A nanobody against a MarR family regulator, one mutant at a time

A phenylalanine on a helix is the only aromatic residue in this binding site, which spans helices, strands and loops of a MarR family transcriptional regulator. The binder is a nanobody of 119 residues. Every structure and binding outcome here is computed, and none is measured.

Target sequence: MNDSTLCPRFEKGMKFFSQRWTALIIYQLFSGSQRFCTLESSLPVSGRLLSERLKELELEGIVERKVFPETPVRIEYSLTQKGFALEAIIRGIEEWSQEWIELEE

Starting nanobody: EVQLVESGGGLVKPGGSLRLSCAASGFTFSDSNNFWFRQAPGKEREFVSAILYDDSTQYADSVKGRFTISRDNAKNSLYLQMNSLRAEDTAVYYCVTLAFTNDRLREYWGQGTLVTVSS

Predicted starting complex, target first:
Amino acid sequence: MNDSTLCPRFEKGMKFFSQRWTALIIYQLFSGSQRFCTLESSLPVSGRLLSERLKELELEGIVERKVFPETPVRIEYSLTQKGFALEAIIRGIEEWSQEWIELEE
Amino acid sequence: EVQLVESGGGLVKPGGSLRLSCAASGFTFSDSNNFWFRQAPGKEREFVSAILYDDSTQYADSVKGRFTISRDNAKNSLYLQMNSLRAEDTAVYYCVTLAFTNDRLREYWGQGTLVTVSS
Repeated sequence: MNDSTLCPRFEKGMKFFSQRWTALIIYQLFSGSQRFCTLESSLPVSGRLLSERLKELELEGIVERKVFPETPVRIEYSLTQKGFALEAIIRGIEEWSQEWIELEE
Repeated sequence: EVQLVESGGGLVKPGGSLRLSCAASGFTFSDSNNFWFRQAPGKEREFVSAILYDDSTQYADSVKGRFTISRDNAKNSLYLQMNSLRAEDTAVYYCVTLAFTNDRLREYWGQGTLVTVSS
């Protein structure tokens, strides 16, 4: 074959996970449903960027959003089945990093 | 600065119709989640309807089939079409949005518009 050997699905997946905060947001949701404000306080990410990443995750079917029209309004995020399929992968990256990554101070 | 200005309230007989409008400014309207809430005299504020950034809608059971929420992103406007009005719909109606200011998601309320359903 005279074509590129990079699988388009794999390339798309890698581009998705190369976005800052995406994997860490998914990681935070392994423990269950989280409010937007809880996610915002758990990560050093701006609220605007967090919202953009969550919309992308929702579009990809990894995260679902529930809006509870209380006073004040409450928004929660949780992982779908597709999102939970990433748990072993992301925890593997965590374990590898803890063993092999050294911090400069 | 976020501004929400409601209009279209008034006096209407039972069975009648009104259309409420909310003019919005100071945030990216197409990315926002928008709500109508209402408060009858002596009662707590209650949810009426929502249209979310993806255009999905929600309705309180008491208004389903009678009220329709919509928005026009080109005009930065939220609407509530109210049909088959009843005396129990009498309330001040508030436009509400979740919008980012200073990188924080905040809840904003308009001043409200009065709807009175009476003979």

Numbering runs sequentially along each chain and follows no antibody scheme. Residues belong to the binder unless marked as the target's. Each mutant is made from, and compared with, the best design so far, called the baseline.

The first edit is F100H in CDR3, where the phenylalanine rests against target F36, G47, R48 and S51. With F100H, the predicted hold on the target loosens. The mutant cannot be placed with confidence, so its contacts are unknown. Histidine keeps a flat ring but is more polar, which probably suits the surface around target F36 less well.

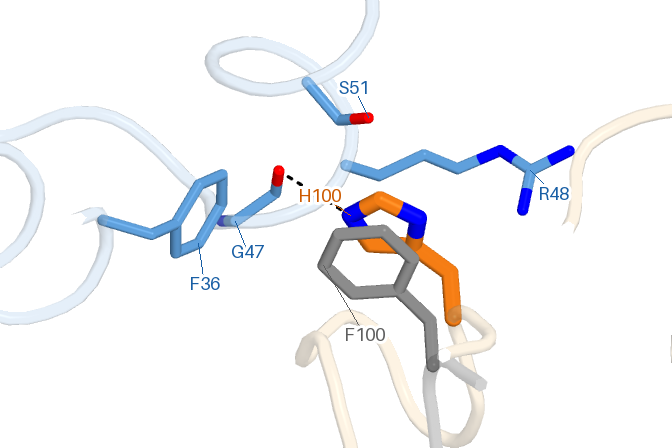
F100H is shown with the old side chain in gray, the new one in orange, and target F36, G47, R48 and S51 in blue. Dashes in these pictures mark polar contacts in a single prediction; the description keeps to bonds found in a majority of the models.

T101S and R106Y change two CDR3 residues that have no lasting contact with the target. For this mutant, predicted affinity holds about steady, and the baseline stays. Neither new side chain engages the target, which likely explains the indifference.

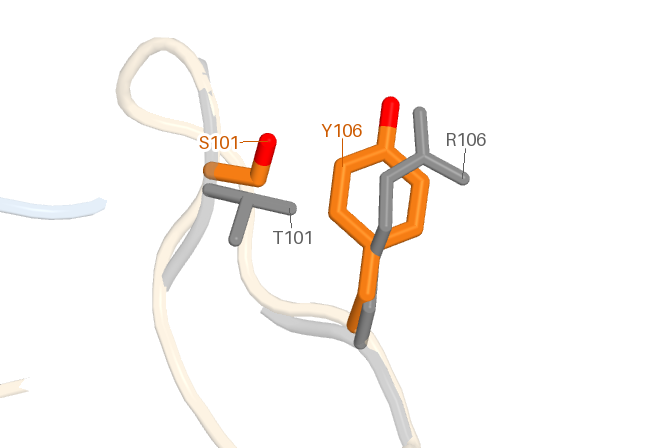
T101S and R106Y are shown, with no target residue near enough to draw.

The next mutant combines D54W and F100D. In CDR2, D54 forms a salt bridge with target R65 while lying near the like charge of target E58, and F100 covers the patch around target F36. Predicted binding after these edits is weaker, and no reliable pose emerges. Losing the salt bridge, adding a bulky ring or pressing a charge against an aromatic surface could each be responsible.

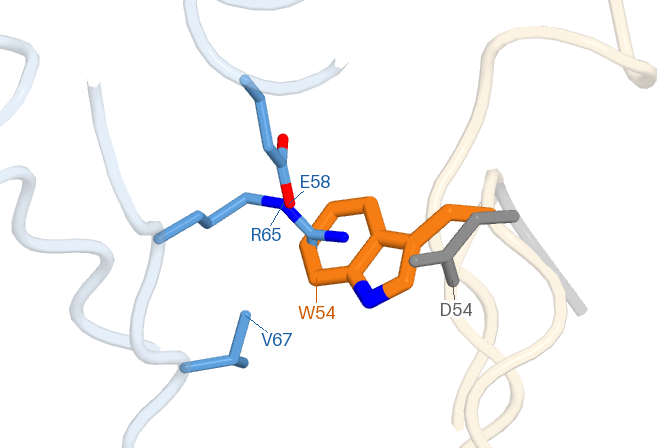
D54W is laid onto the baseline's pose beside target E58, R65 and V67.

L98S alters a CDR3 leucine that touches I75 on a target strand. This mutant is expected to be a weaker binder than the baseline, and its placement is uncertain. Serine is short and polar, so it probably cannot supply the hydrophobic contact that leucine makes.

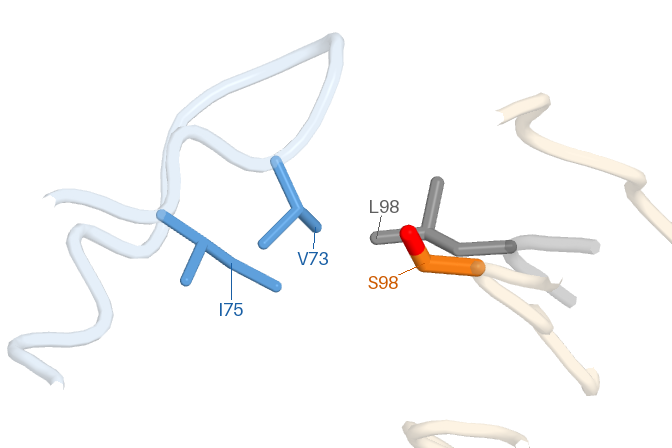
L98S is shown with target V73 and I75.

Q58M replaces a CDR2 glutamine that only grazes target V67. The mutant's computed affinity increases, and it becomes the baseline. M58 lies against target V67 and P69, and framework W109 gains a contact with target T71. A flexible, nonpolar side chain plausibly fits valine and proline better than an amide, which prefers water or hydrogen-bond partners.

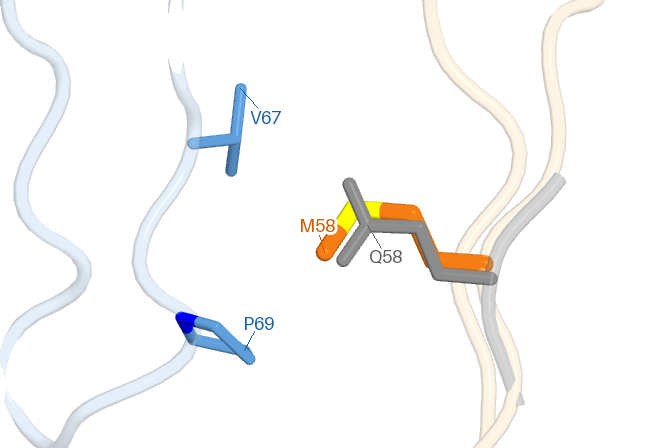
Q58M is shown with target V67 and P69.

Y53F and F100I come together. Y53 in CDR2 leans on target K55 and R65 and hydrogen-bonds to target E58, while F100 sits on its helical patch. With both edits, the modelled hold loosens. F53 still touches all three partners but lacks the hydroxyl for the hydrogen bond, and I100 reaches the same residues as F100. Elsewhere, framework F37 loses contact with target T71, and D103 in CDR3 loses a hydrogen bond to target S46. The missing hydroxyl is a reasonable suspect, though the pair does not isolate it.

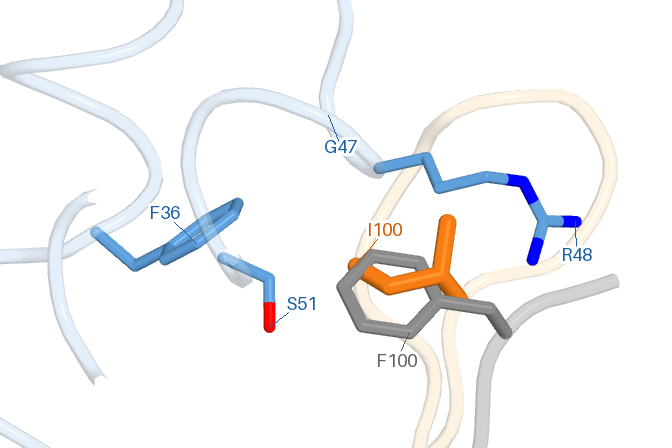
F100I is shown with target F36, G47, R48 and S51.

T28A trims a CDR1 threonine that makes no consistent target contact. Predicted affinity holds roughly steady, and the edit is not kept. A28 is equally uninvolved, as fits a position outside the interface. D54 no longer sits close to target E58, but to no evident benefit.

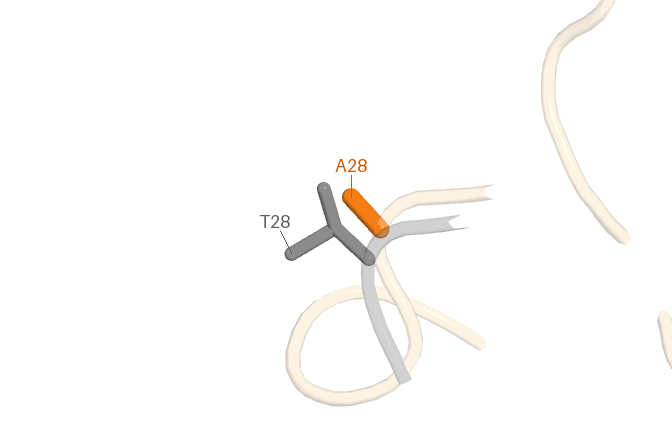
T28A is shown, with no target residue within drawing range.

L98R changes the leucine that, in the current baseline, touches both target V73 and I75. Binding after this edit is predicted to be much weaker, and the complex has no dependable pose. Arginine is long and charged, and burying it against two hydrocarbon side chains would likely strip away its water while offering no countercharge there.

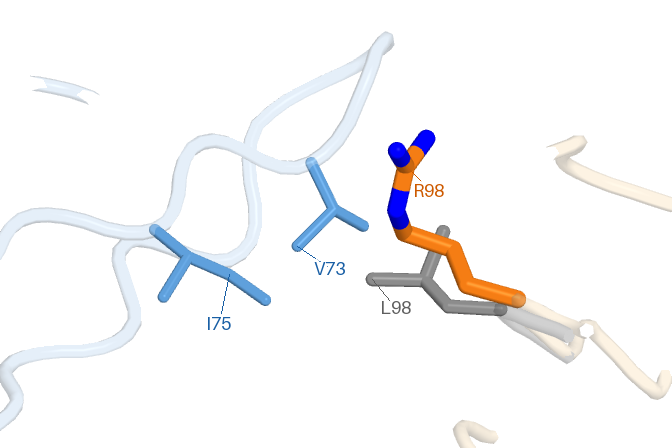
L98R is laid onto the baseline's pose beside target V73 and I75.

L52D and R104K alter a CDR2 leucine resting on target V67 and a CDR3 arginine with no stable target partner. The mutant is expected to be a far weaker binder than the baseline, and it cannot be positioned reliably. A carboxylate facing valine seems a likelier cause than a conservative swap away from the contacts, but neither edit is tested alone.

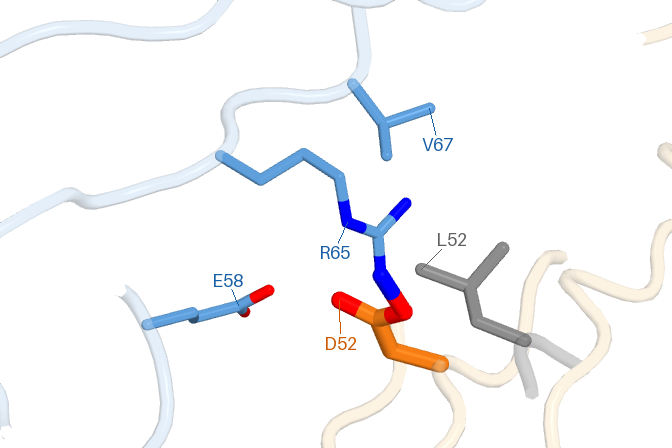
L52D is shown with target E58, R65 and V67.

F100V puts a small, branched side chain in place of the ring that meets target F36, G47, R48 and S51. The mutant's predicted affinity is about maintained, and the baseline keeps F100. V100 touches only target R48, and the contact of F37 with target T71 and the hydrogen bond of D103 to target S46 both disappear. Set beside F100H, this suggests that nonpolar character matters more here than size. The same two losses accompany Y53F with F100I, so they probably do not explain that mutant's decline.

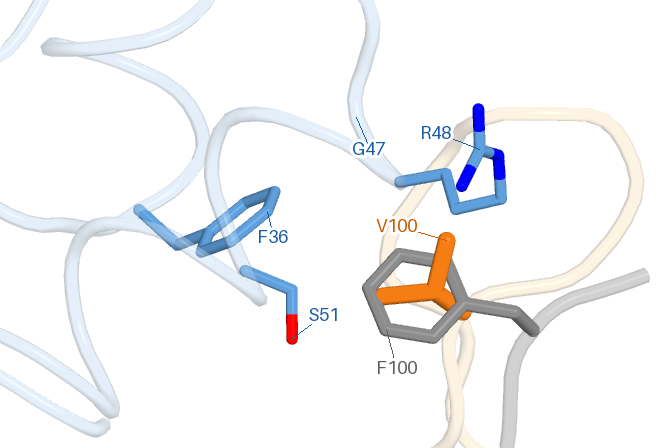
F100V is shown with target F36, G47, R48 and S51.

D55G in CDR2 and R106F in CDR3 replace residues that do not regularly touch the target. With these edits, the predicted hold tightens, and both enter the baseline. Neither new residue makes a steady contact. Elsewhere, Y53 gains a hydrogen bond to target R65, and D103 settles against target R48 while losing its hydrogen bond to target S46. The contacts do not clearly explain the gain. An indirect effect on loop shape is possible, and neither edit can take the credit alone.

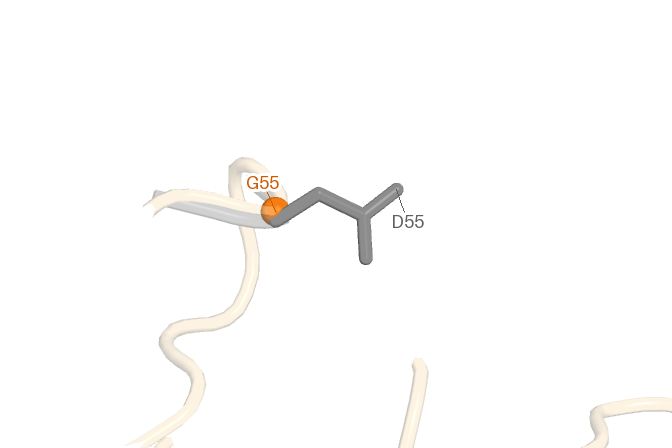
D55G is shown, with no target residue close enough to appear.

L52W and Y53S change neighbours in CDR2. L52 touches target V67, while Y53 lies along target K55 and R65 and hydrogen-bonds to target E58 and R65. For this mutant, computed affinity declines sharply, leaving no trustworthy pose. Tryptophan may crowd the strand, and serine is probably too short to replace the tyrosine's interactions.

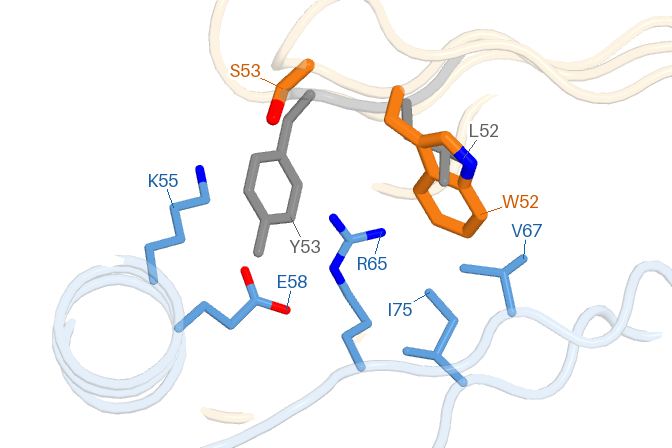
L52W and Y53S are laid onto the baseline's pose beside target K55, E58, R65, V67 and I75.

L52Y and L98I replace two leucines, the first on target V67 and the second on target V73 and I75. Predicted binding after these edits is far weaker, and the binder's position is unresolved. Both new side chains retain substantial nonpolar surface, so shape may be the difficulty: tyrosine is larger, and isoleucine branches closer to the backbone. Their separate effects are unknown.

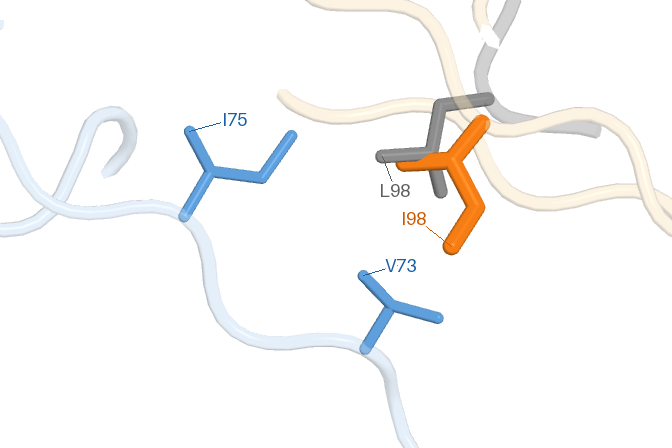
L98I is laid onto the baseline's pose beside target V73 and I75.

N33D changes a CDR1 asparagine that just brushes target R65 and I75. The mutant is expected to be a stronger binder than the baseline, and the edit is carried forward. D33 forms a salt bridge with target R65. That arginine gives up its salt bridge with D54 and its hydrogen bond with Y53, and M58 loses contact with target V67. Aspartate adds charge with almost no change in shape, and position 33 appears to be a better place from which to pair with the arginine.

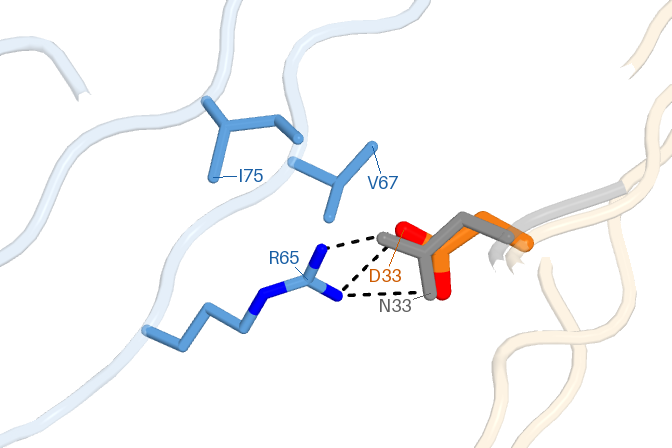
N33D is shown with target R65, V67 and I75.

D33E and F35L, both in CDR1, lengthen the acid paired with target R65 and shrink a side chain that spans target V67 and V73. The mutant's modelled affinity decreases. E33 keeps the salt bridge, but L35 reaches only target V73, and F37 loses target T71. Reduced nonpolar contact is a plausible cause, although the longer, more flexible acid may also carry a cost.

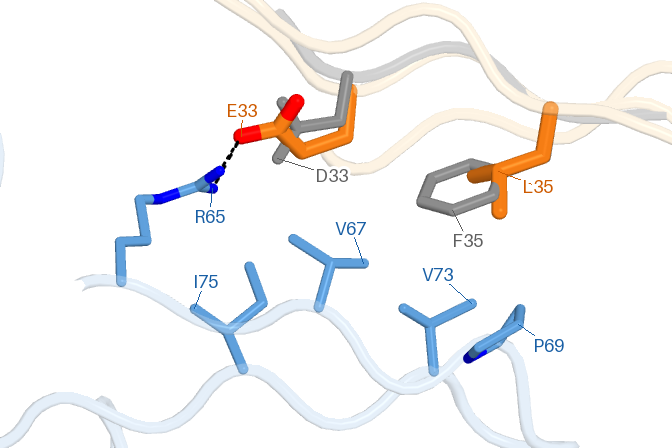
F35L and D33E are shown with target R65, V67, P69, V73 and I75.

F100M swaps the ring lying on target F36, G47, R48 and S51 for a flexible thioether. With this edit, the predicted hold is essentially unchanged, and the baseline stays. M100 touches target F36 and G47. Y53 regains its hydrogen bond to target R65, D103 trades a hydrogen bond to the backbone of target G47 for one to that of target R48, and D31 loses its backbone hydrogen bond to target K55. Once more, a nonpolar replacement seems able to serve at this position.

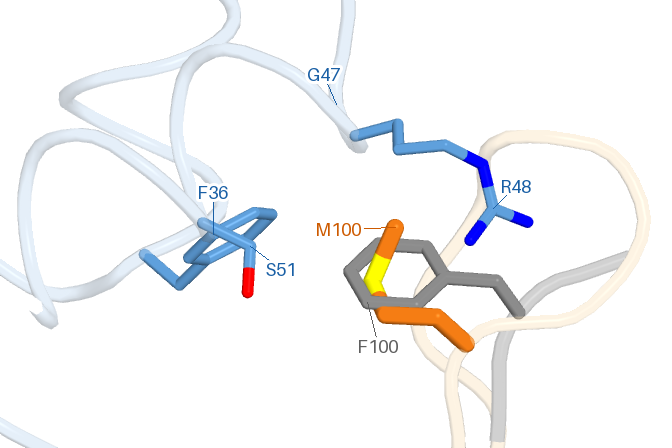
F100M is shown with target F36, G47, R48 and S51.

The best design of the series carries N33D, D55G, Q58M and R106F. It is predicted to bind far better than the starting nanobody, and its interface is modelled with confidence.

Final nanobody: EVQLVESGGGLVKPGGSLRLSCAASGFTFSDSDNFWFRQAPGKEREFVSAILYDGSTMYADSVKGRFTISRDNAKNSLYLQMNSLRAEDTAVYYCVTLAFTNDRLFEYWGQGTLVTVSS

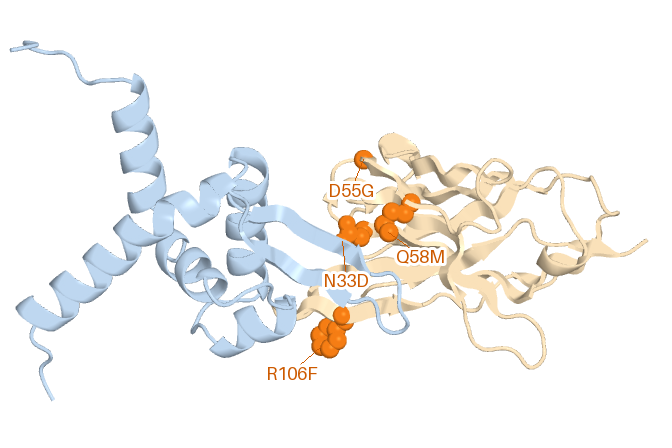
The whole final complex is shown with the target in pale blue, the binder in pale orange, and the side chains that differ from the start as orange spheres.

Against this target, the predictions favor close nonpolar cover of the strand and loop surface formed by target V67, P69, V73 and I75. F35, L52, M58 and L98 provide it, with framework F37, F47 and W109 lying along the target loop and E107 hydrogen-bonding to the backbone of target V73. Single edits support methionine at 58 and leucine at 98, whereas the case for F35 and L52 rests on paired edits, and the framework contacts and E107 are untested.

Beside that surface, the predictions favor an aspartate at 33 to pair with target R65 and, less certainly, a tyrosine at 53 to hydrogen-bond with target E58. Near target F36, they favor a nonpolar residue at 100, where phenylalanine, valine and methionine do about equally well. G55 and F106 are favored as a pair, although neither has a steady target contact. The changes to avoid are polar or charged side chains at 98 and 100 and, on the evidence of paired edits, charge or large rings at 52, a smaller residue at 35, and loss of the tyrosine at 53.